# Antibody Fv design against a Microbacterium LSM domain-containing protein

Target, an LSM domain-containing protein from Microbacterium: MGAFRKVLLLRTVIVNLTDGSSISGVLYRDPGNLIVLKNATYFEPGAEPAPLDGDTVIDRAQVLFVQAP

Starting Fv, with heavy (HC) and light (LC) chains each numbered sequentially: VH: QVQLVQSGAEVKKPGSSVKVSCKASGGLLSGGNLSWVRQAPGQGLEWMGWIIPAYDVTNYAQKFQGRVIITADESSNTAYMELNSLKSEDTAVYYCAKLPRVVDILSRSSKRRESDIWGQGTMVTVSS VL: DIVLTQTPLSLPVSLGDQASISCRSSQSIVTLFGIEYLHWYLQKPGQSPKLLIYKASNRYSGVPDRFSGSGSGTDFTLKISRVEAEDLGVYFCSQNDPRNVYTFGAGTKLELK

Predicted starting complex, target first:
């Protein structure tokens, strides 16, 4: 995910997780093993989309792939 | 509300293949990931892999890499596990299941329910 | 792969006894955000496993409060305060990592003396 992360900074992205859920938000930082989103929304199958307060920090180990709509 | 209903028991010869089906009812298969787990008679549980049907993405346990193929058909709301080159030690009950998930994020919480949904199991017997 | 070692493998009890089952992981299973995805299941004869405890100490929906989970790092314990007949069967611990790779302990058979 190295060089593509720099291209995606400050864009709205969808981060797809290994459990099949996803998080959309503005890619604010990606320090080391982390991805930081602002204005994030969590999408879990079978549930209403859930806005996430503040910054959302994601363990990169859980990331399946990232999309830029 | 989702139930997982599996295909019936099978008797197979060594060297052959088996394909077990797992149909979701009362809900959609494509919500999240789906695992396959087996249990040899009198033995413990062994995770084989998962599929995320919405993206057709799989992850296989190292032990089964190269022998297992997990697929899903969203139009029939059914997942499949195919195990090739069968040996007698592959005799087991095979389960499809929605297991507890890691969601490793730091944020103000969303409400999230843990998954514990298992198919009824499919006995596969490998004998000459 | 992370190996889970359960002890004992067989636990004979009388109804009403307290029971205690240990699960030890080959390495720490604490995630980046301090969560341990260590789960306990009960499997009765002829049935699929049923979840009892998730994330070390949380009881799953419908599980009686006589079941409790504890532990951290590498050492985890399931306790049953007063064993009832419906509690008999095989108990498994399980863990999964951020890639949702699962492993299971070998099981502990809870049976009558």
């Amino acid at each position: 995910m190295g060089a593509f992360r720099k291209v995606l900074l400050l864009r709205t992205v969808i981060v797809n997780l290994t459990d099949g859920s996803s998080i959309s938000g503005v890619l604010y930082r990606d320090p080391g093993n982390l991805i930081v989103l602002k204005n994030a929304t969590y999408f879990e199958p079978g549930a209403e989309p859930a806005p996430l307060d503040g910054d959302t920090v994601i363990d990169r180990a859980q990331v399946l792939f990232v999309q830029a709509p | 509300q989702v139930q997982l209903v599996q295909s019936g028991a099978e008797v197979k010869k060594p060297g052959s293949s088996v394909k077990v089906s797992c149909k979701a009812s009362g809900g959609l298969l494509s919500g999240g990931n789906l695992s396959w787990v087996r249990q040899a008679p009198g033995q413990g549980l062994e995770w084989m892999g998962w599929i995320i049907p919405a993206y057709d993405v799989t992850n296989y346990a190292q032990k089964f890499q190269g022998r297992v193929i997990i697929t899903a058909d969203e139009s029939s709301n059914t997942a499949y596990m195919e195990l090739n080159s069968l040996k007698s030690e592959d005799t087991a009950v095979y389960y499809c299941a929605k297991l507890p998930r890691v969601v490793d994020i730091l944020s103000r919480s969303s409400k999230r329910r843990e998954s514990d949904i298992w198919g009824q199991g499919t006995m596969v017997t490998v004998s000459s | 792969d992370i190996v889970l070692t359960q002890t004992p493998l067989s636990l004979p009890v009388s109804l009403g006894d307290q029971a205690s089952i240990s699960c030890r992981s080959s390495q720490s299973i604490v995630t980046l955000f301090g969560i341990e995805y260590l789960h306990w299941y009960l499997q009765k004869p002829g049935q699929s496993p049923k979840l009892l405890i998730y994330k070390a100490s949380n009881r799953y929906s419908g599980v009686p409060d006589r079941f409790s989970g504890s532990g951290s790092g590498t050492d985890f314990t399931l306790k049953i305060s007063r064993v009832e007949a419906e509690d008999l069967g095989v108990y498994f611990c399980s863990q999964n990592d951020p890639r949702n790779v699962y492993t299971f302990g070998a099981g502990t058979k809870l049976e009558l003396k």

All structures and binding effects described here are computed predictions rather than measurements.

## Around the target's T18–D19 loop

The first design combines HC W50→Y in CDR-H2 with LC P98→M in CDR-L3 and is predicted to leave binding about unchanged. HC Y50 gains a hydrogen bond to the target T18 backbone. LC M98 keeps proline's contacts and reaches target D59, but LC L32 and F33 lose theirs with that residue. The starting Fv remains the working design, which changes only when a design scores above it.

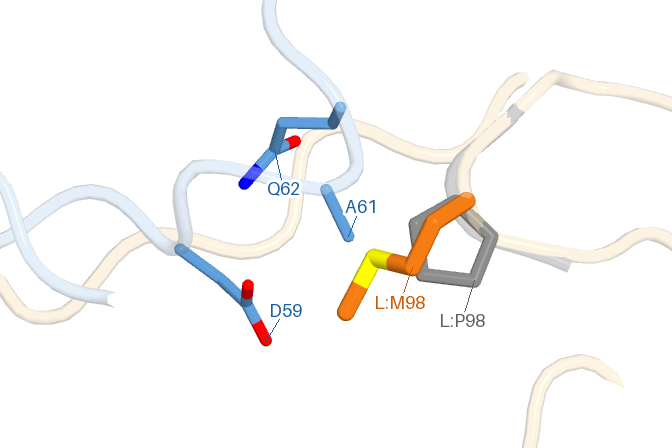
LC P98→M beside target D59, A61 and Q62, with the old side chain gray, the new one orange and target residues blue. Each close-up shows one of several predicted models, with close polar atoms joined by dashes; the discussion ignores those that don't recur across predictions.

HC R101→E with HC S107→K, both in CDR-H3, is predicted to weaken binding greatly. The arginine forms salt bridges with target D19 and E44, whereas glutamate puts a negative charge beside D19. Repulsion is a likely cause, although the lysine also loses serine's contact with target L52.

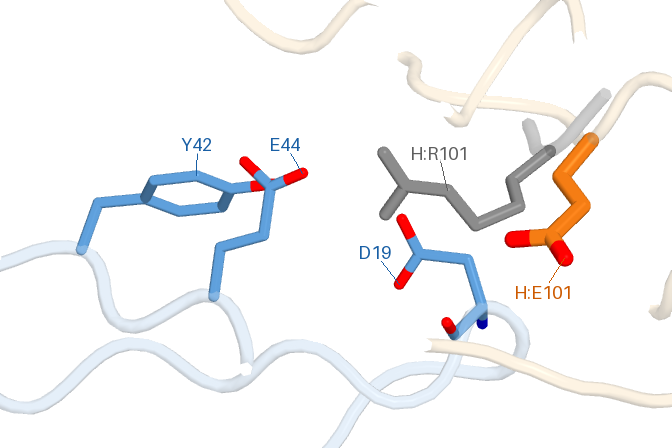
HC R101→E with target D19, Y42 and E44.

Pairing HC N33→K in CDR-H1 with LC R99→T scores below the working design. Lysine still bonds to the target T18 backbone, but asparagine's main-chain hydrogen bond with D19 disappears. That loss may matter more than the faint contacts LC R99 makes with target T18 and A61.

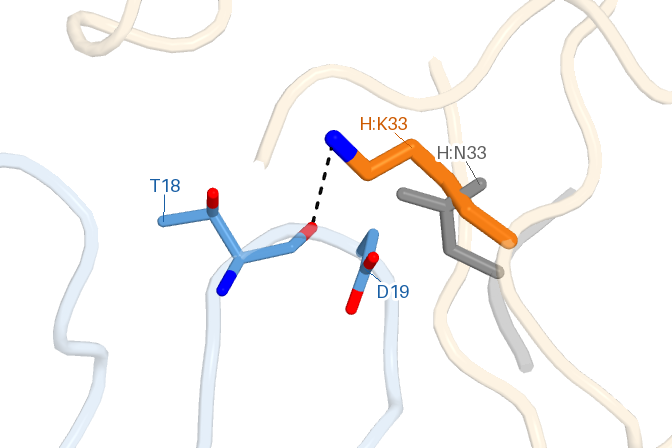
HC N33→K beside target T18 and D19.

For HC Y55→F in CDR-H2 with LC N100→S, the predicted effect is negative. Phenylalanine still lies against target N16 and F65 but lacks the hydroxyl to bond with N16. The shorter serine loses asparagine's hydrogen bond to target T18, and the LC P98 backbone also lets go of T18, suggesting a looser hold on this loop.

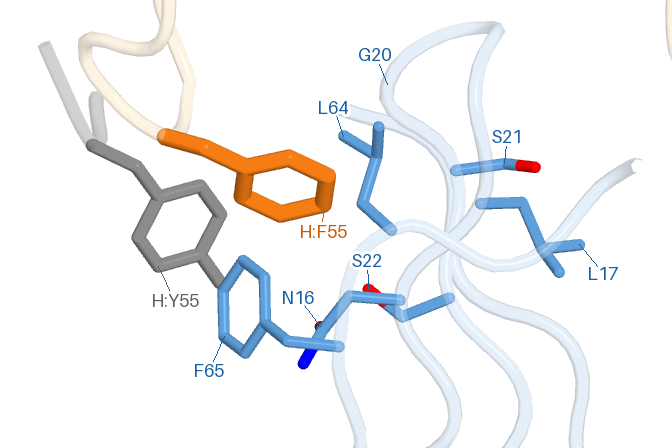
HC Y55→F among target N16, G20, L64 and F65.

HC I52→V with HC S107→K is predicted to be harmless, without improving binding. Valine rests on target G20 as isoleucine does, while lysine only grazes target L52–D55. Tolerance of this lysine points to HC R101→E as the main problem in the earlier pairing.

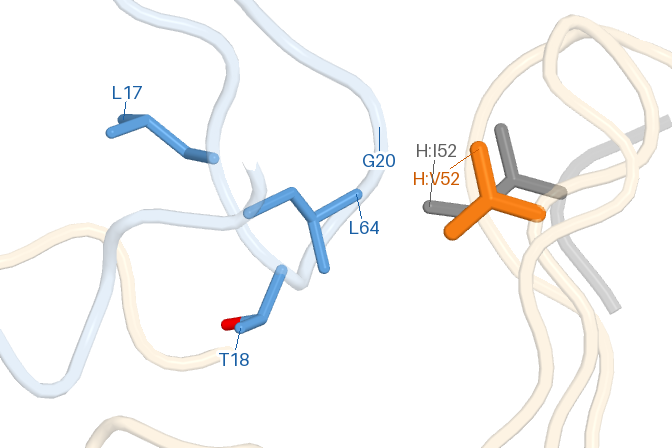
HC I52→V near target T18, G20 and L64.

A design with HC Y55→R and HC R101→Y scores about level with the working design. HC R55 keeps the hydrogen bond to target N16 but leaves F65. HC Y101 stays against target D19 without the salt bridges, so a positive charge there appears dispensable in this combination.

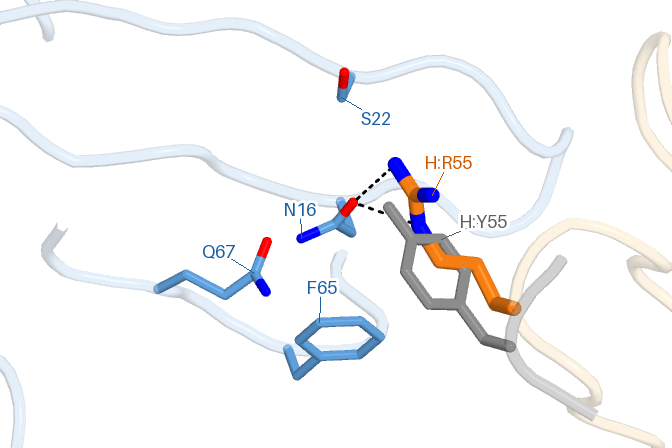
HC Y55→R with target N16, S22, F65 and Q67.

Together, HC N33→R and LC N100→H are predicted to be very harmful. Arginine bonds to target T18 but gives up asparagine's contacts with D19, whose backbone pairs with HC G32 instead. Histidine loses the hydrogen bond to T18, as does the LC P98 backbone. The larger side chains may fit this loop poorly.

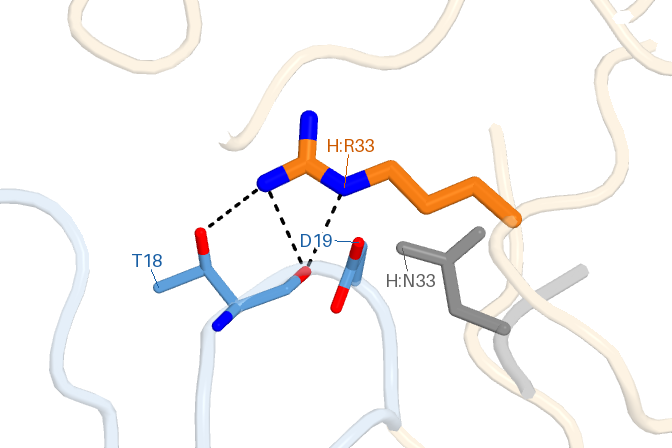
HC N33→R at target T18 and D19.

## CDR-H3 and the light chain along target D53–Q62

HC R108→K with HC R112→Y has essentially no predicted effect. Lysine preserves the positive charge and the contact with target D53. Tyrosine only brushes target Y42 and E44, so the packing of HC R112 against E44 seems to contribute little.

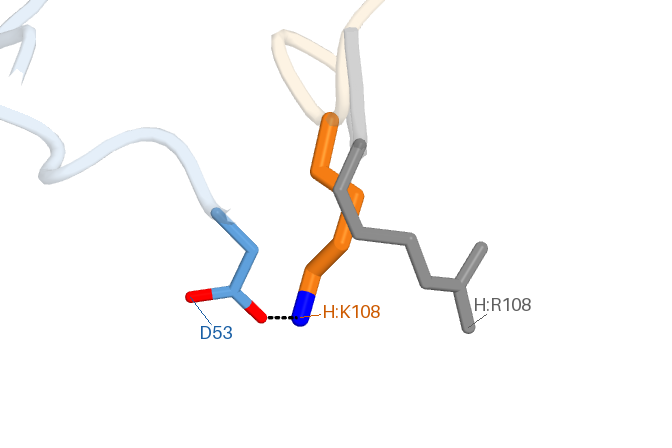
HC R108→K next to target D53.

Combining HC Y55→V with HC D104→R is predicted to weaken binding. Valine touches target F65 but cannot bond to N16. Arginine removes a negative charge close to target D59, yet aspartate's backbone hydrogen bonds with D59 and Q62 are lost. Main-chain placement may count for more here than charge.

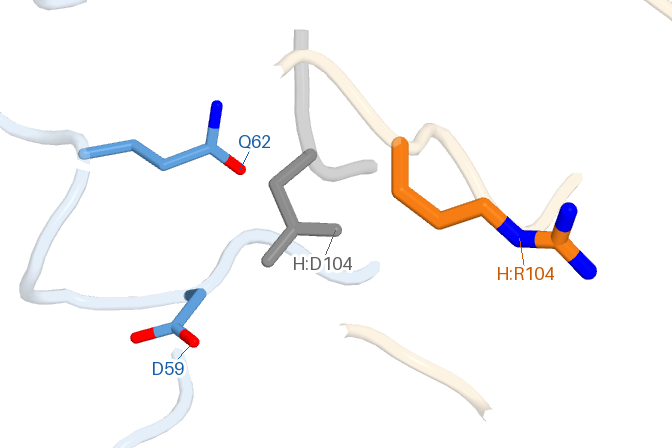
HC D104→R beside target D59 and Q62.

The predicted effect of HC D104→L with HC R108→Y is neutral. Leucine lies against target D59 and Q62, keeping the backbone bond to Q62 but not to D59. Tyrosine trades arginine's contact with target D53 for Y42, A50 and L52, a largely nonpolar patch suited to a ring.

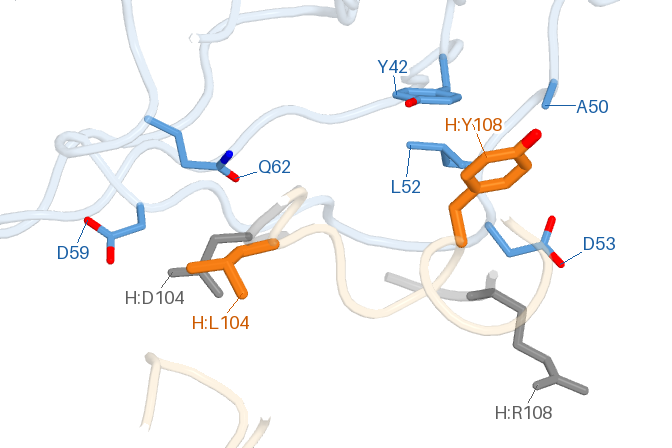
HC D104→L and HC R108→Y with target Y42, A50, L52, D53, D59 and Q62.

HC D104→Y with LC F33→V in CDR-L1 scores far below the working design. Beforehand, LC F33 covers target L34 and V57–D59, while HC D104 bonds to D59 and Q62. The new complex cannot be modelled reliably, so its contacts offer no explanation.

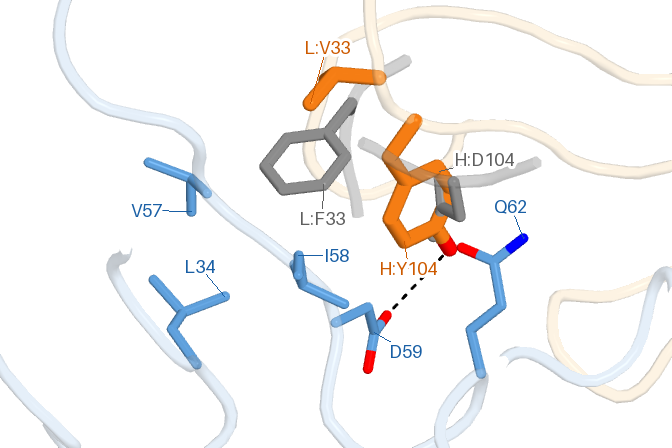
HC D104→Y and LC F33→V with target L34, V57, I58, D59 and Q62.

HC V57→A in CDR-H2 with LC P98→L is predicted to strengthen binding. Alanine largely withdraws from target L64. Leucine keeps proline's contacts with target T18, A61 and Q62 and takes over packing against D59 from LC L32 and F33. Methionine makes the same contacts in the first design with no predicted gain, so contacts alone do not explain this result. Both replacements enter the working design.

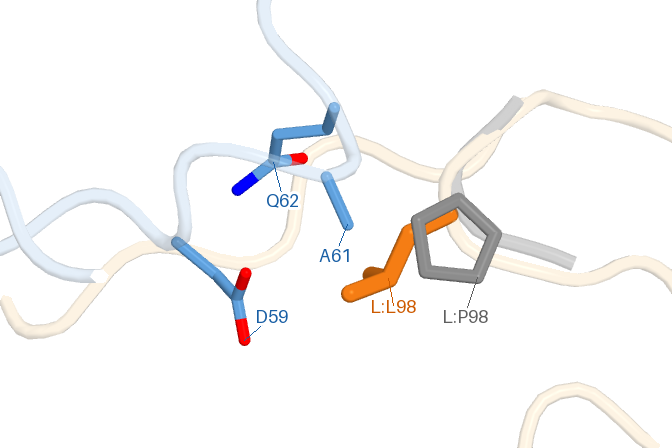
LC P98→L against target D59, A61 and Q62.

## The interface rim and neighbouring strands

Adding HC S109→D and LC R99→D is predicted to be harmful. Both positions make only glancing contacts before and after, the first near target P51 and L52, the second near T18 and A61. Contacts reveal little, though extra negative charge may be unwelcome near target D53 and D59.

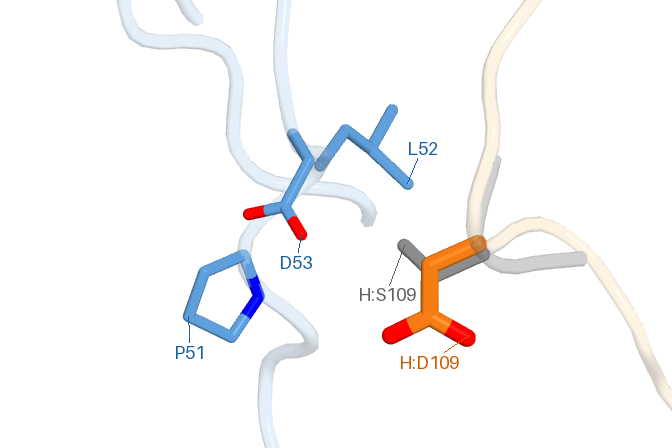
HC S109→D near target P51, L52 and D53.

Adding HC A54→R in CDR-H2 and HC S110→F in CDR-H3 is predicted to be helpful. Neither original residue consistently reaches the target. Arginine now bonds to the target G20 backbone and rests on P45, while phenylalanine covers Y42 and L52. HC S109 also replaces HC R108 against target D53. The new hydrogen bonds and nonpolar burial may both contribute, and both replacements join the working design.

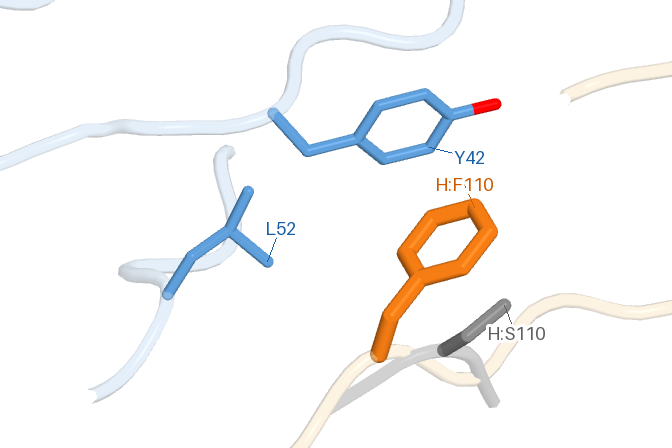
HC S110→F against target Y42 and L52.

HC D104→N with HC L106→I scores below this working design. Asparagine keeps the backbone bond to target Q62 and adds a hydrogen bond to D59. Isoleucine retains main-chain pairing with target V57 but loses leucine's packing there, and HC I105 parts from target T56. A side chain branched nearer the backbone may fit this strand less well.

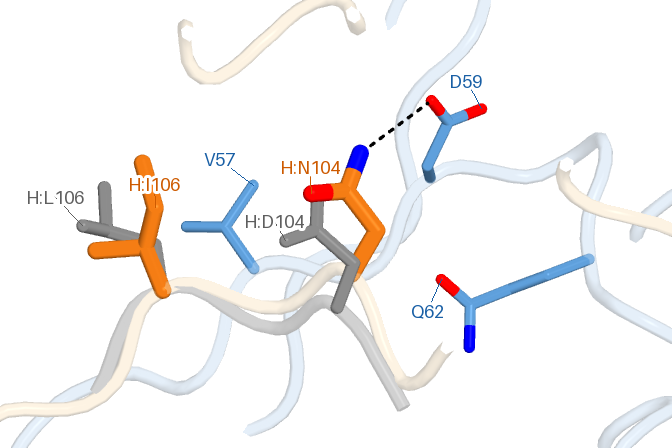
HC D104→N and HC L106→I along target V57, D59 and Q62.

With HC S30→R in CDR-H1 and HC Y55→N, predicted binding stays about the same. Arginine settles against target P45, which serine only skims. Asparagine loses tyrosine's bond to target N16 and most of its contact with F65. The effects may cancel, and neither replacement is kept.

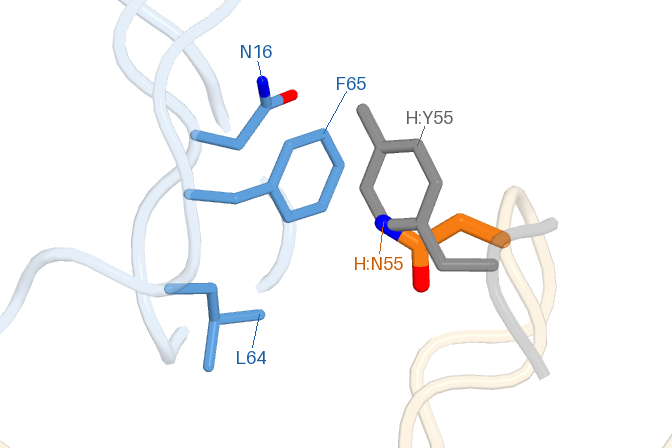
HC Y55→N near target N16, L64 and F65.

## The whole interface

The best design carries HC A54→R, HC V57→A, HC S110→F and LC P98→L. It scores far above the starting Fv, and its interface is predicted with confidence.

Final sequence: VH: QVQLVQSGAEVKKPGSSVKVSCKASGGLLSGGNLSWVRQAPGQGLEWMGWIIPRYDATNYAQKFQGRVIITADESSNTAYMELNSLKSEDTAVYYCAKLPRVVDILSRSFKRRESDIWGQGTMVTVSS VL: DIVLTQTPLSLPVSLGDQASISCRSSQSIVTLFGIEYLHWYLQKPGQSPKLLIYKASNRYSGVPDRFSGSGSGTDFTLKISRVEAEDLGVYFCSQNDLRNVYTFGAGTKLELK

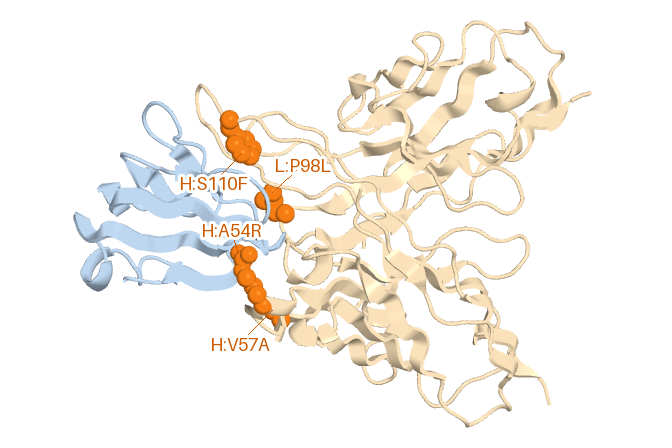
The final complex, with the target pale blue, the binder pale orange and side chains that differ from the start as orange spheres.

At the target's T18–D19 loop, the predictions favor compact hydrogen-bonding asparagines at HC 33 and LC 100, with arginine or possibly tyrosine at HC 101. Along target T56–Q62, they favor nonpolar packing by HC I105, HC L106 and LC L98, supported by backbone bonds from HC D104 and L106. At the rim, they favor an aromatic ring at HC 110 over target Y42 and L52, and a long hydrogen-bond donor at HC 54 reaching G20. HC 57 can be small, and HC 52, 107, 108 and 112 tolerate the replacements tried.

The predictions disfavor added negative charge facing this acidic surface, especially at HC 101, as well as long basic residues at HC 33 and loss of the LC N100 bond to target T18. HC 104 calls for caution, since only the design with leucine there avoids a predicted loss. Because every design changes a pair of residues, these preferences for individual positions remain inferences.